The surface covered on this Knr4/Smi1-like domain-containing protein is made mostly of loops, together with a stretch of helix and a little strand. It mixes acidic and polar side chains with aliphatic and aromatic ones, and the binder is a nanobody (VHH) of 117 residues.

The target sequence is: MKKILKKISETAIKQGEFSFTPEQSEAKWLGNQPATLAEIEEAEARLGLTLPDDYKDFLLITNGFTTPNEHVDPSFSRINDVAFLKDVDPQLIEIWTENIELLDVAVKLARSIIVGGRDEEQYFLLIPPVIENADWEYWKFASWIPGEDPYEGLENYFINVLDFLKSA

The starting nanobody is: QVQLQESGGGLVQAGGSLRLSCKASGISVKKVAMTWYRQAPGKERELVALIDMFGYIRTVDSVKGRFTISRDNVQNTVYLEMNNLKPEDTAVYYCNAKDPSTRLEYWGQGTQVTVSS

This is the structural model for those sequences.
């Protein structure tokens, strides 16, 4: 995880096609200070959920991350700003619910939390399983159809961010 | 071929209003995601507002309550109504259409909005 995030940061800053703060450019780092265990535990209590280990490992590396891809790949929020999609954007869920062909997606949207992209074109969503001990789903999500772009986990997502950045 | 033509930009005093228009040809605005972006000098291009084929509207927090996106399907045109303009709204405003089936994007040429204090 950390190695991929460092490669994304260094590659994006070297390319010079994005605006970064002087601090980001000097450090060659698009992340933040790590979240503390206390911050993660407080967020879990607030959400009423146990977050997946993959996402918690990411937070212990960096509390949020700036992705460099021109609003295509959402940036990740600080853990304190993570919220349920239903509380942030209920309109999106209503629209998907009203279309019978989209109901299976709408049900997942209704359970999801937003971990990135609140002021960007696409959200990044984590979707808790309904079956105990099943895997969480990791979606980049747009307001068009098909809106869902699933990833196996955060490392897979960030590998794709790096690959797209290198091919640009 | 798809073309997007922005209009309605200009110089305006702080607290003023402008309405931007994006007239589309070669694509139907009701079948795609239509988005307004802006780019201020020395900054990255940022999302302002979007409207999709279902009428879903998303507006970024910095302009929420001041800017309104709308669509006229008969005129094949998307609007951005900008009220209570501030100097920080100064930017080139771009219309964007994204076809989700092909992931192709189309951009207008941009229109300058300048808000003087």
């Amino acid at each position: 995880m950390k190695k991929i995030l460092k490669k994304i940061s260094e590659t994006a800053i070297k390319q010079g096609e994005f605006s970064f703060t002087p601090e980001q450019s000097e450090a060659k780092w698009l992340g933040n200070q790590p979240a503390t265990l206390a911050e993660i535990e407080e967020a879990e209590a607030r959400l009423g959920l146990t977050l997946p280990d993959d996402y918690k490992d990411f937070l212990l590396i960096t509390n949020g991350f700036t992705t460099p891809n021109e609003h295509v790949d959402p940036s990740f929020s600080r853990i304190n700003d993570v919220a349920f999609l239903k509380d942030v954007d209920p309109q999106l869920i209503e629209i998907w619910t009203e279309n019978i062909e989209l109901l299976d997606v709408a049900v997942k949207l209704a359970r999801s939390i937003i971990v990135g992209g609140r002021d960007e074109e696409q959200y990044f969503l984590l979707i808790p399983p309904v079956i105990e001990n099943a895997d969480w789903e990791y979606w980049k999500f747009a307001s068009w159809i098909p809106g869902e772009d699933p990833y196996e986990g955060l490392e897979n997502y960030f590998i794709n961010v790096l690959d797209f950045l290198k091919s640009a | 071929q798809v073309q997007l033509q922005e209009s309605g930009g200009g110089l305006v005093q702080a607290g003023g209003s402008l309405r931007l228009s994006c007239k589309a040809s070669g694509i139907s605005v009701k079948k795609v995601a239509m988005t307004w972006y802006r780019q201020a000098p020395g900054k990255e291009r940022e999302l302002v507002a979007l409207i999709d084929m279902f009428g879903y509207i998303r507006t970024v927090d910095s302009v929420k309550g001041r800017f309104t996106i709308s669509r006229d399907n008969v005129q094949n045109t998307v609007y951005l109504e900008m009220n209570n303009l501030k100097p920080e709204d100064t930017a080139v405003y771009y219309c964007n259409a994204k076809d989700p089936s092909t992931r192709l994007e189309y951009w207008g040429q941009g229109t300058q909005v300048t808000v003087s204090s």

Residues are numbered sequentially along each chain, not by an antibody scheme. All structures and effects on binding described here come from computation, not measurement. Each mutant is compared with the parent, meaning the best design up to that point.

What happens when the binder's Tyr56 is changed to His? This CDR2 tyrosine hydrogen-bonds to the target's Asp89 and lies against Gln91, Leu92, Ile95 and Ser143. Predicted binding is weaker, and the mutant cannot be placed reliably on the target. The smaller, more polar ring probably neither fills the site nor reaches Asp89 as well.

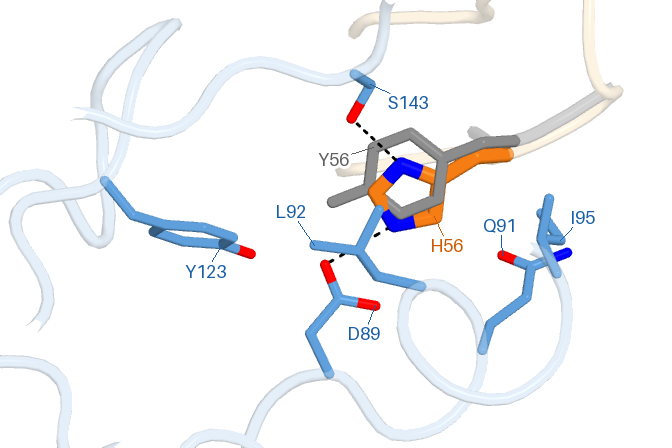
Tyr56 to His near the target's Asp89, Gln91, Leu92 and Ile95, with the old side chain gray, the new one orange and target residues blue. In every panel, a dashed line is a polar contact in that particular model; the text follows the consensus of the predictions, so the two can differ.

How does Lys98 to Glu in CDR3 fare? The lysine forms a salt bridge with the target's Glu121 and rests against Trp144. The mutation is predicted to weaken binding. Its new contacts are uncertain, but reversing the charge would be expected to turn attraction to Glu121 into repulsion.

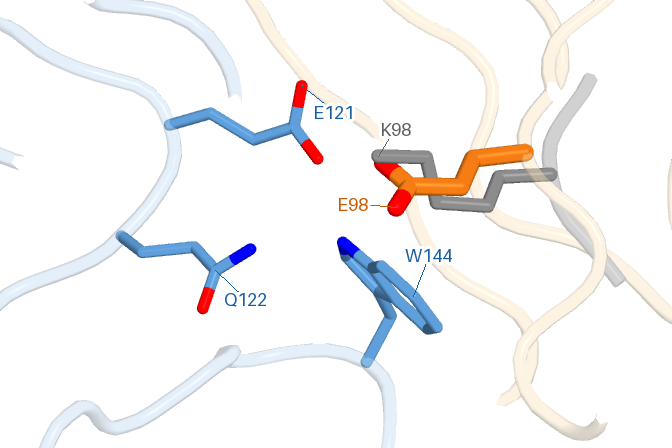
Lys98 to Glu beside the target's Glu121, Gln122 and Trp144.

What about Tyr56 to Phe? This keeps the binder ring that meets the target's Leu92 and Ile95 but removes the hydroxyl that bonds to Asp89. The change is expected to hurt, and no dependable binding arrangement emerges. Since only the hydroxyl differs, its hydrogen bond probably matters.

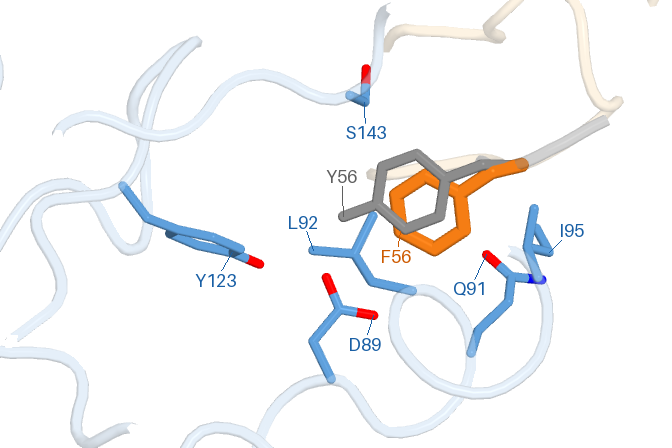
Tyr56 to Phe, laid onto the parent's pose, near the target's Asp89, Leu92 and Ile95.

What is the effect of Pro100 to Val? The proline, in CDR3, leans on the target's Trp144. The swap is predicted to be neutral, so the parent stays. Valine may offer a similar small nonpolar surface, although the modelled complex is too uncertain to confirm this.

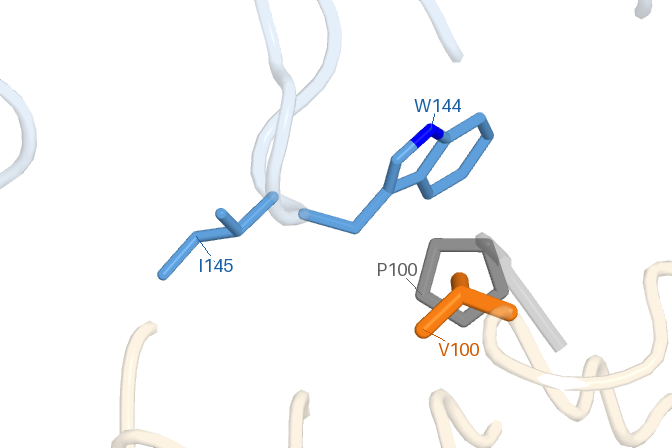
Pro100 to Val next to the target's Trp144 and Ile145.

And Ile57 to Val in CDR2? The isoleucine hydrogen-bonds to the target's Gln91 through its backbone. Predicted binding is about the same, and the mutation is not kept. The mutant's placement is doubtful, but a backbone contact plausibly cares little about one side-chain carbon.

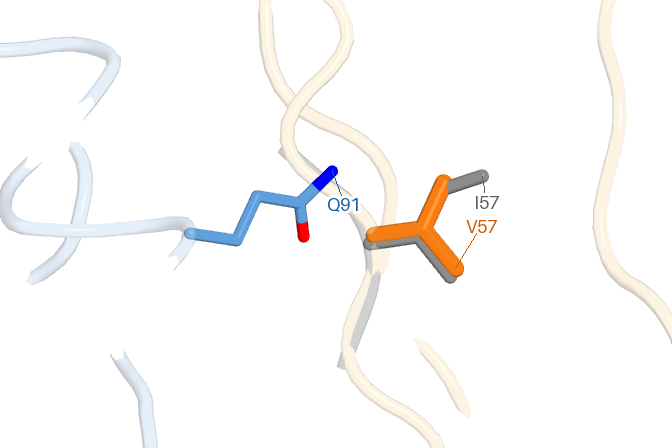
Ile57 to Val beside the target's Gln91.

What does Asp52 to Leu do? This CDR2 aspartate only grazes the target's Trp96 and Ser143. The mutation is predicted to be deleterious, with no trustworthy model of the complex. Such light contacts do not explain the loss, though the position may need a compact polar group.

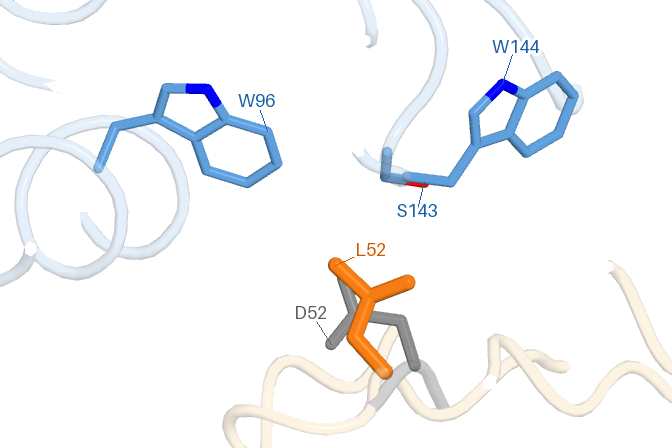
Asp52 to Leu near the target's Trp96, Ser143 and Trp144.

How does Phe54 to Ile compare? The CDR2 phenylalanine sits against the target's Ile95 and Ile145. Predicted binding is essentially unchanged, and the parent is retained. Isoleucine keeps both contacts and adds the target's Trp96, while the binder's Ala33 now meets Trp144 and its Asp52 meets Ser143. This nonpolar patch apparently does not require an aromatic ring.

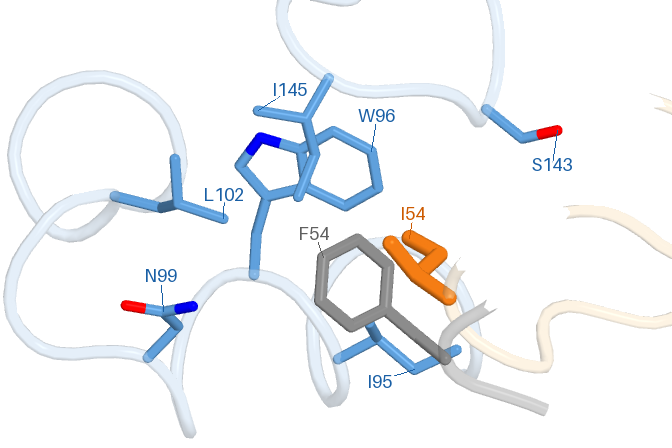
Phe54 to Ile among the target's Ile95, Trp96 and Ile145.

What follows from Asp52 to Pro? It puts a rigid ring where the binder's aspartate brushes the target's Trp96 and Ser143. This is predicted to weaken binding, and the new contacts cannot be assigned with confidence. Like leucine, proline has no side-chain group for hydrogen bonding, and it may also strain CDR2.

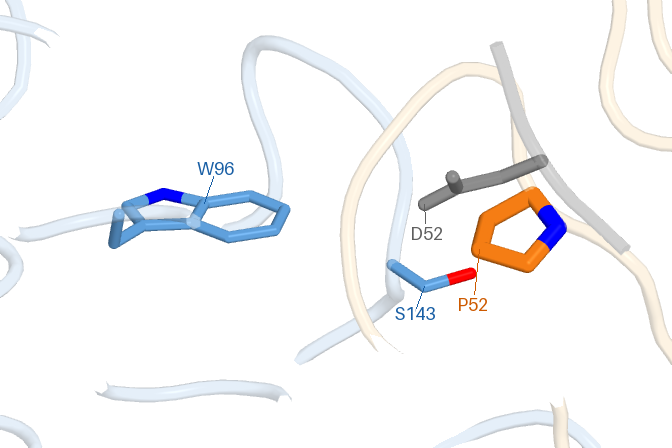
Asp52 to Pro, laid onto the parent's pose, near the target's Trp96 and Ser143.

What about Tyr56 to Leu? An aliphatic side chain replaces the binder tyrosine that spans the target's Asp89, Gln91, Leu92, Ile95 and Ser143. Predicted binding is weaker, and how the mutant sits is unclear. Leucine lacks both the flat ring and the hydroxyl, so nonpolar character alone seems insufficient here.

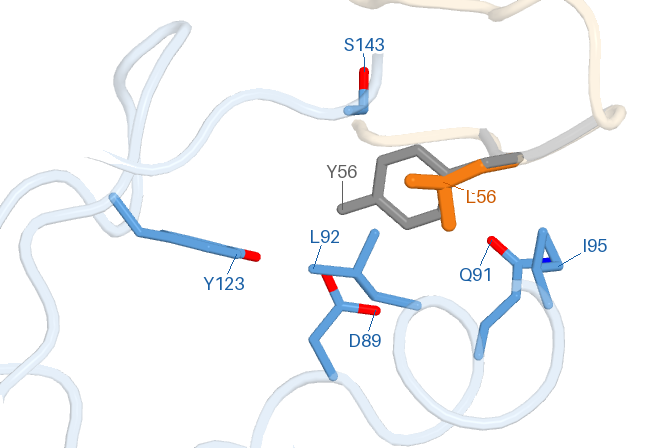
Tyr56 to Leu, laid onto the parent's pose, near the target's Asp89, Leu92 and Ile95.

What happens with Arg58 to Gly? The CDR2 arginine hydrogen-bonds to the backbone of the target's Gly117, Arg118 and Glu120 and lies along Tyr123. The mutation is expected to hurt, and the model settles on no clear arrangement. Glycine has no side chain to make these contacts, and a positive charge beside an acidic loop is lost too, which probably accounts for the result.

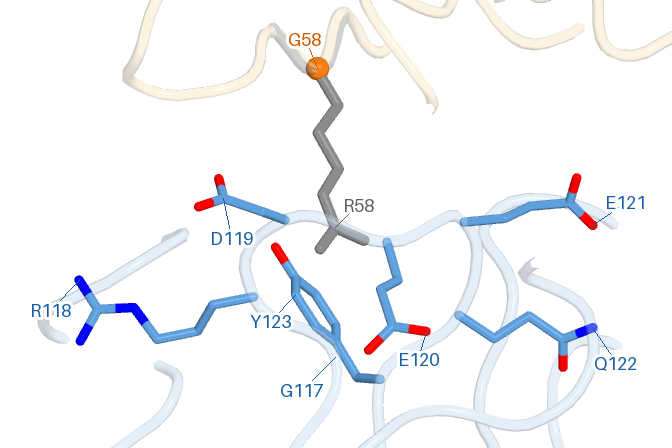
Arg58 to Gly, laid onto the parent's pose, beside the target's loop from Gly117 to Gln122 and Tyr123.

How does Asn96 to Arg fare? This asparagine, at the base of the binder's CDR3, makes no consistent contact with the target. The mutation is predicted to strengthen binding, and this mutant becomes the parent. Arg96 forms a salt bridge with the target's Glu121, while the binder's Lys98 loses its own bridge to that residue. The gain suggests that arginine here is the better-placed partner for the carboxylate.

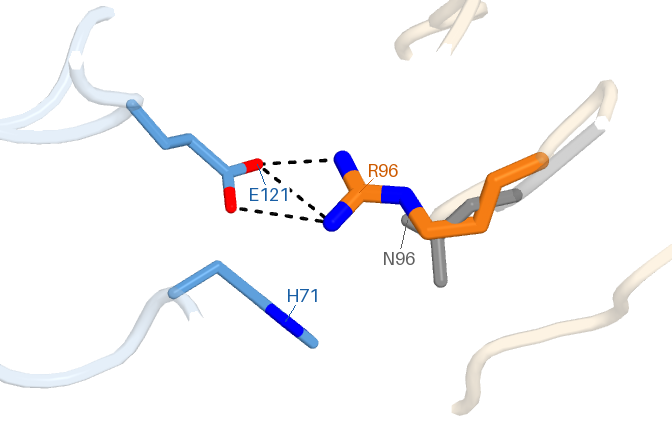
Asn96 to Arg near the target's His71 and Glu121.

What does Phe54 to Leu do in this new parent? The binder's ring contacts the target's Ile95 and Ile145. Predicted binding is stronger, and Leu54 is carried forward with Arg96. Leucine touches both isoleucines and the target's Trp96. The binder's Arg58 gains a hydrogen bond to Tyr123, and its Asp52 trades a hydrogen bond to Ser143 for close packing. Leucine's shape may fit the patch better, but isoleucine reached the same three residues in the earlier parent, so those contacts alone do not explain the gain.

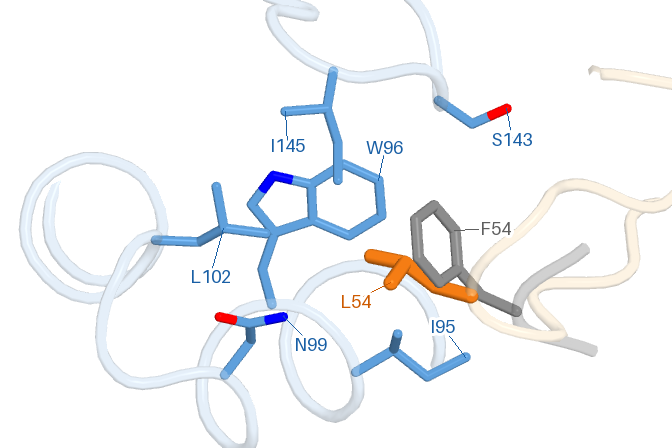
Phe54 to Leu among the target's Ile95, Trp96 and Ile145.

And Tyr56 to Asn? The binder's tyrosine still bonds to the target's Asp89 and covers Gln91, Leu92, Ile95 and Ser143. Predicted binding is much weaker, with no reliable placement. Asparagine can donate hydrogen bonds, but it is probably too short to reach Asp89 and too polar to cover the helix.

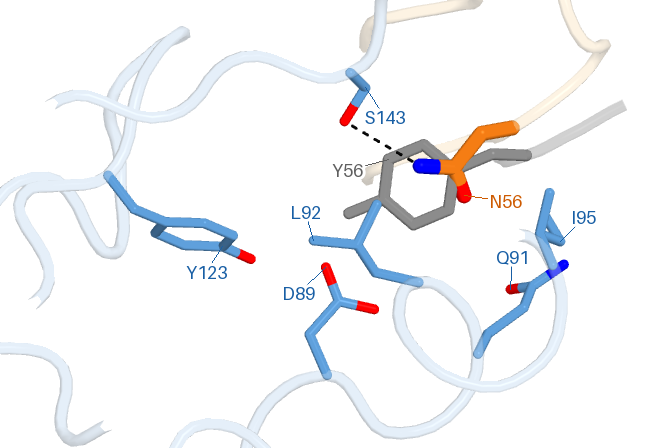
Tyr56 to Asn near the target's Asp89, Gln91, Leu92 and Ile95.

What is the effect of Leu50 to Ser? This CDR2 leucine rests against the target's Glu121. The change is predicted to be deleterious. Serine makes no lasting contact with the target, and the binder's Arg58 loses its hydrogen bond to Tyr123. Leucine's bulk likely fills the space beside Glu121 and helps hold the arginine in place.

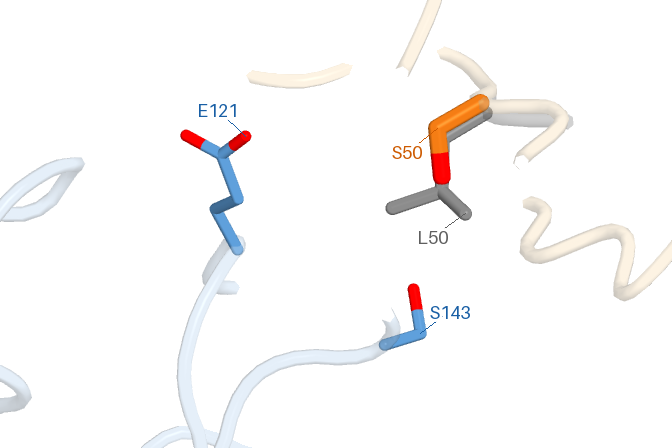
Leu50 to Ser near the target's Glu121 and Ser143.

How does Leu54 to Asp compare? The binder's leucine nestles among the target's Ile95, Trp96 and Ile145. The mutation is expected to hurt greatly, and the complex is no longer modelled with confidence. Phenylalanine, isoleucine and leucine all give this patch a nonpolar partner, whereas a carboxylate would probably shed water with little in return.

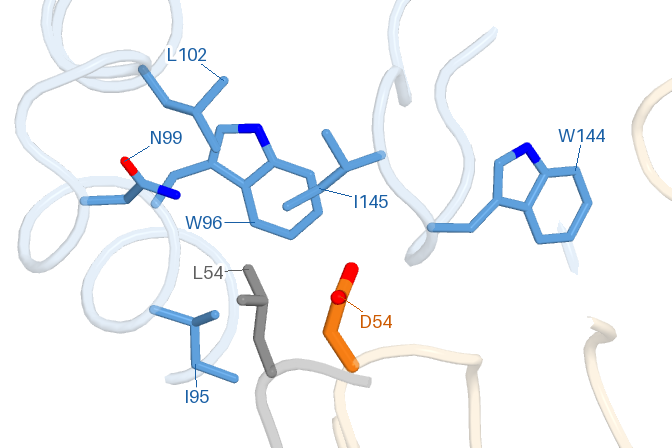
Leu54 to Asp among the target's Ile95, Trp96 and Ile145.

What about Tyr56 to Ile? A branched side chain replaces the binder ring that lies on the target's Leu92 and Ile95 and presents a hydroxyl to Asp89. This is predicted to weaken binding sharply, and the mutant's position is uncertain. All the replacements tried here fall short, which suggests that the site needs the ring and hydroxyl together.

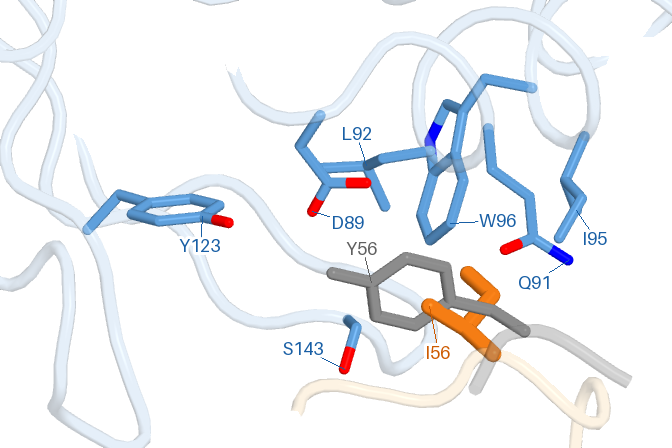
Tyr56 to Ile near the target's Asp89, Gln91, Leu92 and Ile95.

What follows from Arg58 to Glu? In this parent, the binder's arginine hydrogen-bonds to the target's Glu120 backbone and to Tyr123, which it also lies against. Predicted binding is far weaker, and no credible arrangement is found. Like glycine, glutamate cannot donate the arginine's side-chain hydrogen bonds, and it is probably also repelled by the target's Asp119, Glu120 and Glu121.

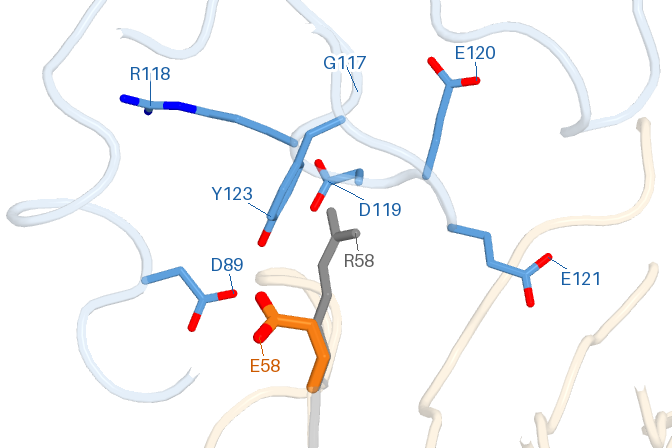
Arg58 to Glu, laid onto the parent's pose, near the target's Asp119, Glu120, Glu121 and Tyr123.

What does Asp52 to Asn do? The binder's aspartate now sits against the target's Ser143 without a hydrogen bond. The mutation is predicted to be strongly beneficial, and it is kept. Asn52 stays against Ser143 and hydrogen-bonds to its backbone, while the binder's Pro100 gains a contact with Ile145. The amide likely helps by supplying a donor that aspartate, leucine and proline side chains lack, and by removing a negative charge near an acidic surface.

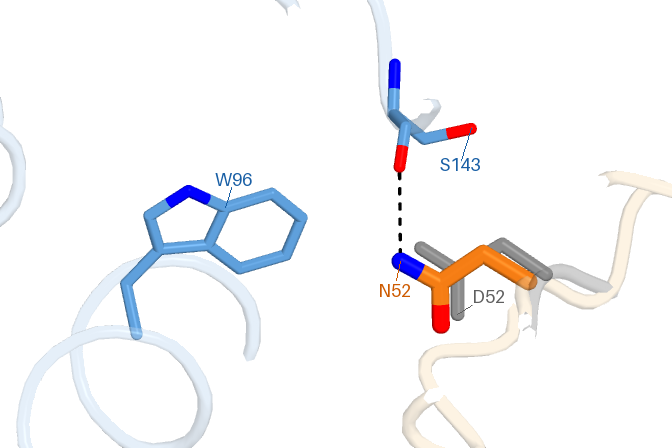
Asp52 to Asn near the target's Trp96 and Ser143.

The best design combines Asn96 to Arg, Phe54 to Leu and Asp52 to Asn. Its predicted binding is much stronger than that of the starting nanobody, and its interface is modelled with confidence.

Its sequence is: QVQLQESGGGLVQAGGSLRLSCKASGISVKKVAMTWYRQAPGKERELVALINMLGYIRTVDSVKGRFTISRDNVQNTVYLEMNNLKPEDTAVYYCRAKDPSTRLEYWGQGTQVTVSS

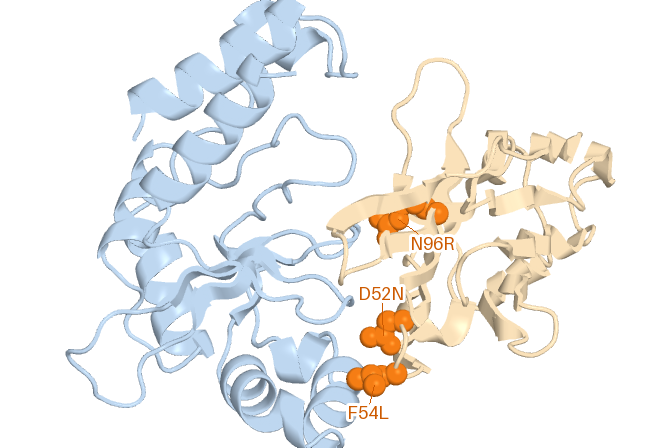
The whole final complex, with the target pale blue, the binder pale orange and side chains that differ from the start as orange spheres.

What does this target want from a binder? At the helix and neighboring Asp89, the predictions favor tyrosine at binder position 56. They favor a nonpolar side chain at 54, with leucine the best tried, against the target's Ile95 and Ile145, and a small neutral amide at 52 to bond with the backbone of Ser143.

Around the target's acidic loop, they favor arginines at binder positions 58 and 96, the first for backbone hydrogen bonds and Tyr123, the second for a salt bridge to Glu121, with leucine's bulk at 50. In the final model the binder's Ala33, Met53, Lys98 and Pro100 cover Trp144, and framework residues Tyr37, Gly42 and Glu44 extend the interface to His71, Phe18 and Ser19.

The predictions argue against acidic side chains at binder positions 52, 54, 58 and 98, against leucine or proline at 52, against trimming 50 or 58, and against replacing Tyr56. Valine at 57 or 100 appears to make little difference, though those models are uncertain.